# Reshaping a minibinder against a bacterial DUF302 protein

A phenylalanine on a helix of the target, a bacterial DUF302 domain-containing protein, lay among leucines and phenylalanines from two helices of a 63-residue minibinder.

Target sequence: MSYGFEKQTDLPFGRALEVVSEELKKEGFGILTEIDVKEKFREKLGIDFKKYIILGACNPPLAHQAILAEENIGLMLPCNVIVYEKEKGTGIAVIKPTAAMGMIANEKLRGVAEEVEAKLRKVFDSIP

Starting binder: SLSPEELLELTAKGMLMTPDEVREEQQALMNAGFMPEPAIFILFKEFLESDPEDVRRQAEARQ

Backbone model:
Amino acid sequence: MSYGFEKQTDLPFGRALEVVSEELKKEGFGILTEIDVKEKFREKLGIDFKKYIILGACNPPLAHQAILAEENIGLMLPCNVIVYEKEKGTGIAVIKPTAAMGMIANEKLRGVAEEVEAKLRKVFDSIP
Amino acid sequence: SLSPEELLELTAKGMLMTPDEVREEQQALMNAGFMPEPAIFILFKEFLESDPEDVRRQAEARQ
Repeated sequence: MSYGFEKQTDLPFGRALEVVSEELKKEGFGILTEIDVKEKFREKLGIDFKKYIILGACNPPLAHQAILAEENIGLMLPCNVIVYEKEKGTGIAVIKPTAAMGMIANEKLRGVAEEVEAKLRKVFDSIP
Repeated sequence: SLSPEELLELTAKGMLMTPDEVREEQQALMNAGFMPEPAIFILFKEFLESDPEDVRRQAEARQ
């Protein structure tokens, strides 16, 4: 996909979630938010849904630099990492900051986004 | 996975909006420089984190 890295792993959902969280921490990302979409759909829409988690990953020094460069970038923060159940294995998707911000003309922001994306690519590539 | 179209439809349902109303908000984000898919995902997360009472109040105000 053009706005994210996407793959399927053979790991079961729970283990995939653990591995993603561990690899994020190795690259300096704290997990600031966790949205349980299955629970939210049940609560708000009354529907049953597959396991689907949106993690909000934040690397604080880089987030600080990004906000100093572009105040409204907070709409894209923290970085989205999605883990969801598939018929076989688990789907994983990670935002590409540079693609998400493609029309924002800000050189300082672009540099920060590239650095964040390089770290997120390393996380993504580390998942089996 | 959820397609951009599925995200839009779920957001509309959850926020008590028409699909065209959601597209208008998506367009506003695109005018601010976000790509279409990230823009709809922002709105989808707003739905997921919304307060149901605020959603209902906003829907009533639109009527």

That residue was the target's Phe41. The binder's third helix ran past it and supplied most of the interface, reaching the target's Tyr3 and Met76 as well. Every effect on binding described here comes from a calculation on modelled structures, not from an experiment. Each mutant was built on, and compared with, the baseline, meaning the best design up to that point.

## L10M+E37D

Once L10M+E37D was introduced, the design was predicted to bind far more weakly. The binder's Leu10 had rested against target Phe41, and its Glu37 against target Tyr3. Methionine is more flexible and aspartate shorter, so either contact may have suffered, but the mutant could not be placed reliably on the target.

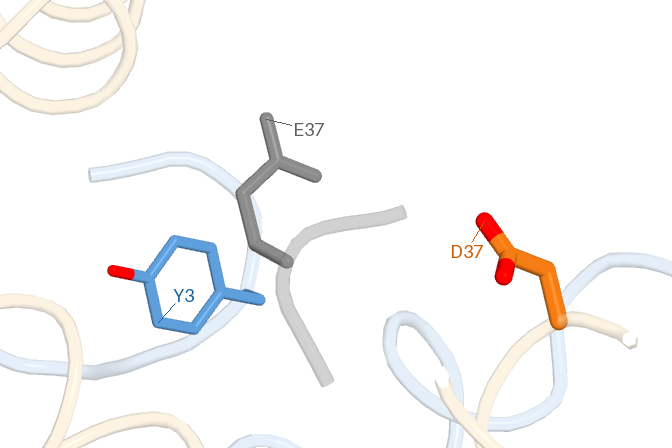
E37D laid onto the baseline pose beside target Tyr3, with the old side chain gray, the new one orange and the target blue. The close-ups each come from a single predicted structure, whose polar contacts are dashed; a bond that most other predictions lack is treated as absent in the text.

## I42V

With I42V, the binder's modelled hold on the target was essentially unchanged. Its Ile42 had touched target Leu75 and Met76; the smaller valine reached only Met76, which binder Pro38 no longer contacted. These contacts apparently mattered little, and the baseline stayed.

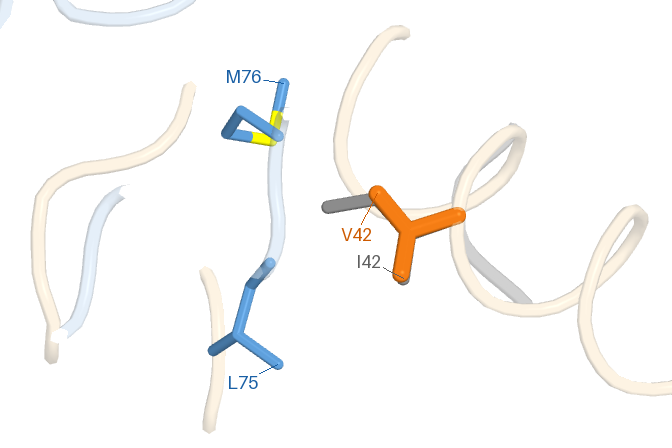
I42V beside target Leu75 and Met76.

## P38Y

The P38Y variant's predicted grip was tighter than before. Early in the third helix, the tyrosine kept proline's contacts with target Tyr3, Met76 and Ala100, reached Ile95 and hydrogen-bonded to Asn80. The ring probably filled this largely nonpolar space better, outweighing lost contacts with target Leu75 and Ile104 from binder Ile42 and Phe34, respectively. Binder Gly33 also switched its backbone hydrogen bond from target Met103 to Gly102. P38Y was carried forward.

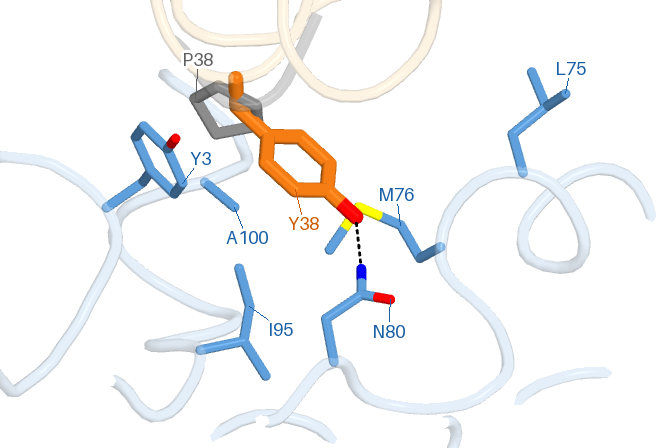
P38Y among target Tyr3, Leu75, Met76, Asn80, Ile95 and Ala100.

## F47Q+E49L

Once F47Q+E49L was introduced, computed binding became much weaker. Binder Phe47 had lain against target Lys44 and Leu45, which glutamine only grazed, and binder Leu48 lost target Lys40. Position 49 still met target Ile35. Trading a ring for a polar amide plausibly cost hydrophobic packing, although neither mutation was tested alone.

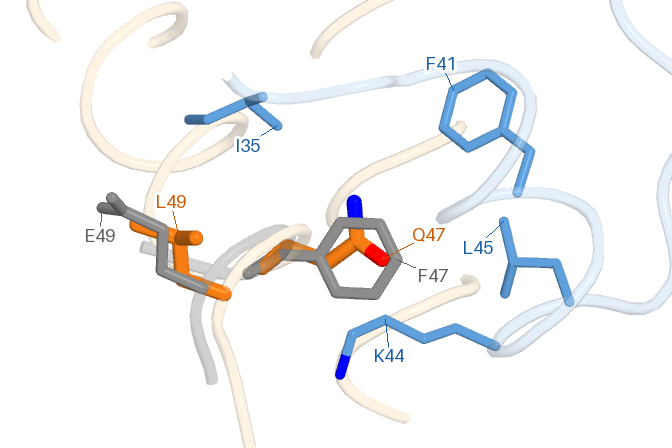
F47Q+E49L with target Ile35, Phe41, Lys44 and Leu45.

## F34S+L48N

With F34S+L48N, the predicted hold loosened sharply. The binder's loop residue Phe34 had covered target Leu75, Met76 and Met101, while its Leu48 met target Ile35, Lys40 and Phe41. Small polar side chains would probably suit these greasy surfaces poorly, but no trustworthy complex emerged to confirm this.

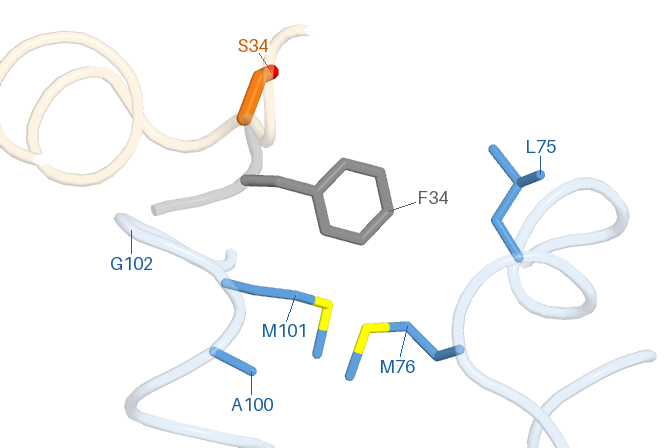
F34S overlaid on the baseline pose near target Leu75, Met76 and Met101.

## S50D

The S50D variant's modelled grip was looser than before. In the loop after the third helix, aspartate kept serine's backbone hydrogen bond to target Lys44, and binder Phe47 gained contact with target Phe41. An acid near a lysine looks attractive, and the contacts did not explain the decline.

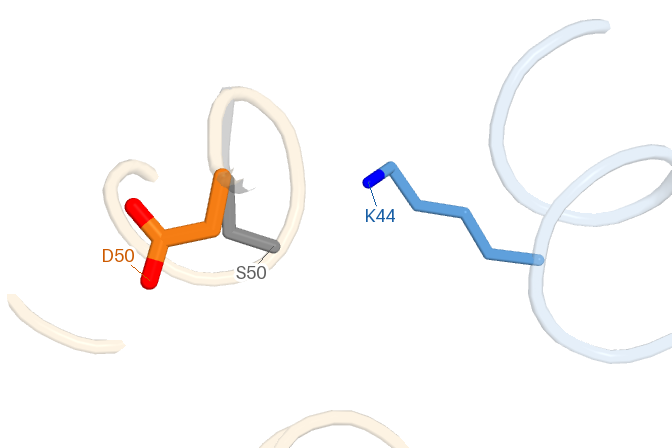
S50D next to target Lys44.

## E37F+I42A

Once E37F+I42A was introduced, the design was expected to be a far weaker binder. Its Glu37 had leaned on target Tyr3, whereas its Ile42 only brushed target Leu75. A bulky ring at 37 may have fitted badly, or alanine may have removed too much support. Without a dependable bound model, the cause remained open.

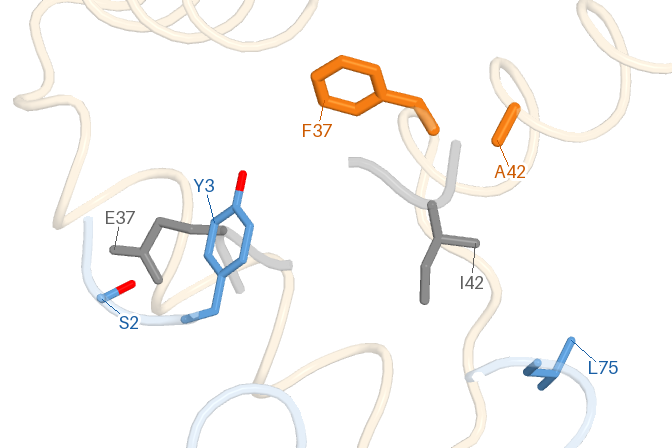
E37F+I42A superimposed on the baseline pose with target Ser2, Tyr3 and Leu75.

## L10F+I42V

With L10F+I42V, the computed hold tightened. In the binder's first helix, Leu10 had reached only target Phe41; Phe10 also met target Leu45 and Ile47. Binder Val42 made no lasting contact, while binder Met35 gained target Met101 and binder Phe47 regained target Phe41. Because I42V had been neutral on an earlier baseline, broader coverage of this hydrophobic patch by Phe10 was the likelier cause. Both mutations entered the baseline.

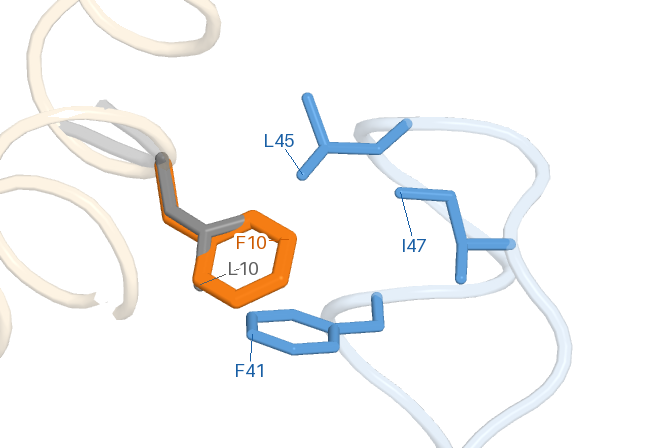
L10F with target Phe41, Leu45 and Ile47.

## L48Y

The L48Y variant's predicted grip was far looser than before. Binder Leu48 had nestled among target Ile35, Val37, Lys40 and Phe41, and the mutant found no convincing position on the target. This niche probably lacked room for a long, rigid ring with a polar tip.

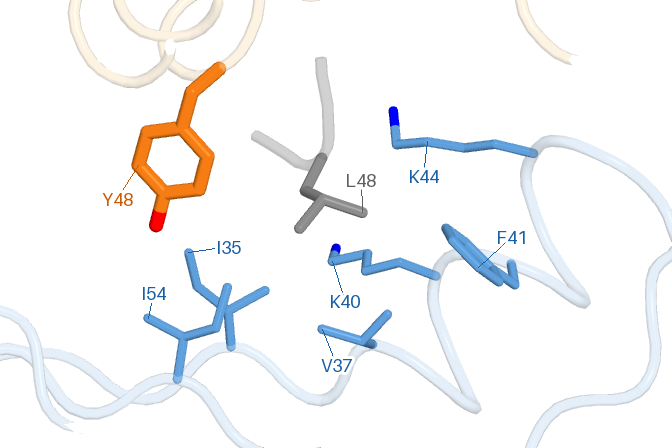
L48Y laid onto the baseline pose among target residues including Ile35, Val37, Lys40 and Phe41.

## F34R+F47I

Once F34R+F47I was introduced, modelled binding weakened greatly. Binder Phe34 had contacted target Leu75 and Met76, and binder Phe47 had spanned target Phe41, Lys44 and Leu45. The new arrangement was too uncertain to read, but a charge on the first patch or a shorter, branched side chain on the second could have been responsible.

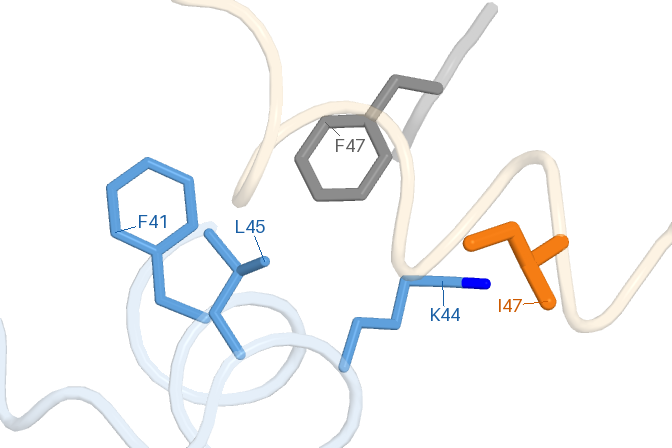
F47I overlaid on the baseline pose by target Phe41, Lys44 and Leu45.

## G33L+E49D

With G33L+E49D, the expected hold became much looser, and no reliable complex was obtained. Binder Gly33 had bonded backbone to backbone with target Gly102, and binder Glu49 had touched target Ile35. Glycine permits loop shapes that leucine resists, and aspartate offers less carbon chain for packing; either might have mattered.

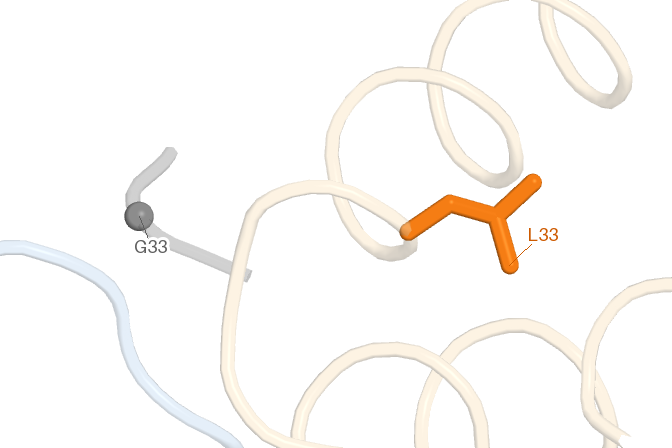
G33L placed on the baseline pose, with no target residue near enough to draw.

## L2I

The L2I variant's computed grip was about as tight as before. Near the binder's N-terminus, isoleucine met target Phe49 and Tyr52 just as leucine had, suggesting that these rings accepted either shape. The baseline did not change.

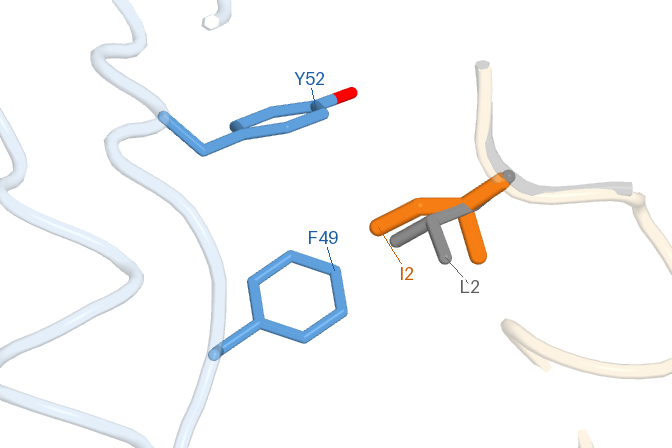
L2I beside target Phe49 and Tyr52.

## L2I+L7M+A32E

Once L2I+L7M+A32E was introduced, the design was predicted to bind more tightly. Binder Ile2 kept the same partners, and Met7 in the first helix skimmed target Tyr52 as well as Tyr3, which leucine had also grazed. Position 32, in the second helix, had no persistent target contact before or after, and binder Tyr38 lost its hydrogen bond to target Asn80.

These contacts did not account for the gain. L2I alone had been neutral, which pointed to the other mutations or to the combination. All three were carried forward.

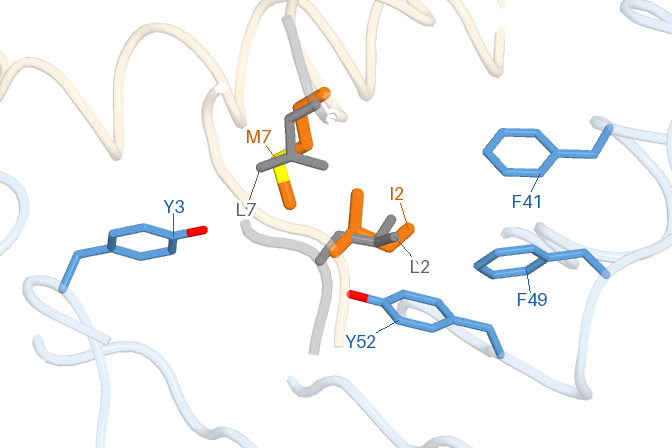
L2I+L7M with target Tyr3, Phe41, Phe49 and Tyr52.

## E37K+E49V

With E37K+E49V, the modelled hold loosened markedly. Binder Glu37 had by now formed a hydrogen bond to target Ser2; lysine lost it while staying against Tyr3. Binder Val49 still met target Ile35. The binder's own Phe41 lost target Tyr3, although its Tyr38 bonded to target Asn80 again. Charge reversal near the target's N-terminus may have hurt, as may valine's poor fit to a helix.

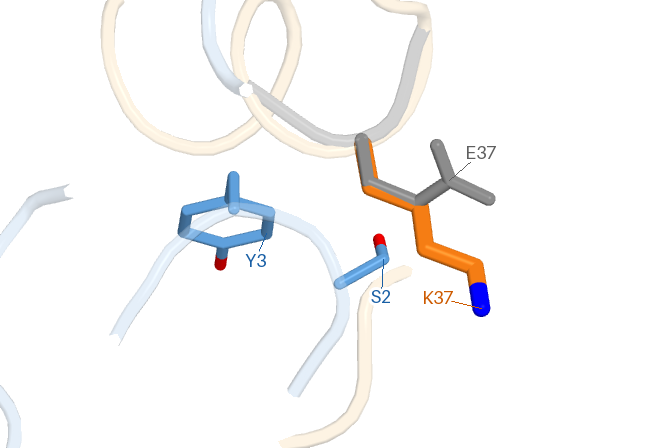
E37K beside target Ser2 and Tyr3.

## F34L+M35V+Y38L

The F34L+M35V+Y38L variant's predicted grip was much looser than before. Binder Leu34 kept target Met76 but lost Leu75. Binder Met35 had contacted target Ala100 through Gly102, with a backbone hydrogen bond to Ala100; valine lost that bond and merely brushed the area. Binder Leu38 retained tyrosine's partners.

Elsewhere, the binder's Glu37, Phe41 and Lys45 lost interactions, though its Ile2 gained target Phe41. A poorly seated loop was a plausible cause, but no single mutation could be blamed.

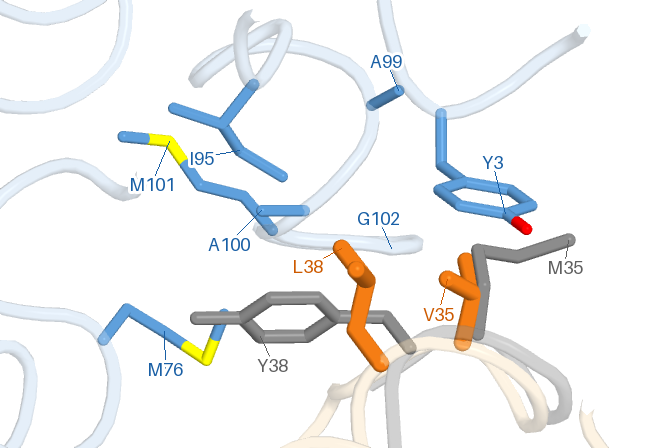
M35V+Y38L with target Tyr3, Met76, Ile95 and Ala99 through Gly102.

## F34Y+F47Y+E49D

Once F34Y+F47Y+E49D was introduced, computed binding fell steeply, leaving no credible bound structure. The binder's phenylalanines had faced target Leu75 and Met76 at one site and Phe41, Lys44 and Leu45 at the other, where added hydroxyls might be costly to bury. Shortening binder Glu49 beside target Ile35 could also have contributed.

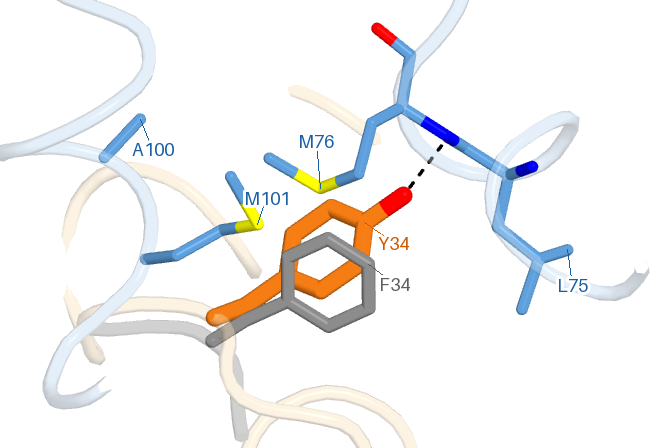
F34Y superimposed on the baseline pose near target Leu75, Met76, Ala100 and Met101.

## The resulting design

The best design overall carried L2I+L7M+L10F+A32E+P38Y+I42V. It was predicted to bind far better than the start, with a confidently modelled interface.

Final binder: SISPEEMLEFTAKGMLMTPDEVREEQQALMNEGFMPEYAIFVLFKEFLESDPEDVRRQAEARQ

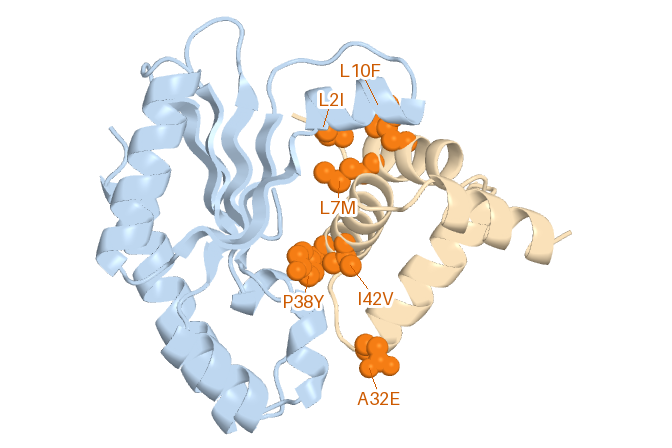
The final complex, with the target pale blue, the binder pale orange and side chains that differ from the start as orange spheres.

## What this target wants from a binder

The predictions favored broad hydrophobic coverage around target Phe41, using phenylalanines at binder positions 10 and 47 and leucine, rather than tyrosine, at 48. Around target Met76, they favored tyrosine at binder position 38, apparently more for its bulk than its hydrogen bond. They also favored keeping the binder's Gly33, Phe34 and Met35 loop, which combined nonpolar packing with backbone hydrogen bonds.

The binder's Phe41, Phe44 and Lys45 also carried the interface but were never varied. Position 2 accepted leucine or isoleucine, and 42 isoleucine or valine.

The predictions disfavored aspartate at binder position 50 and every mutant that replaced the binder's Phe34, Glu37, Phe47 or Glu49. Those four were changed only alongside other mutations, so keeping them is prudent, though their individual importance remains uncertain.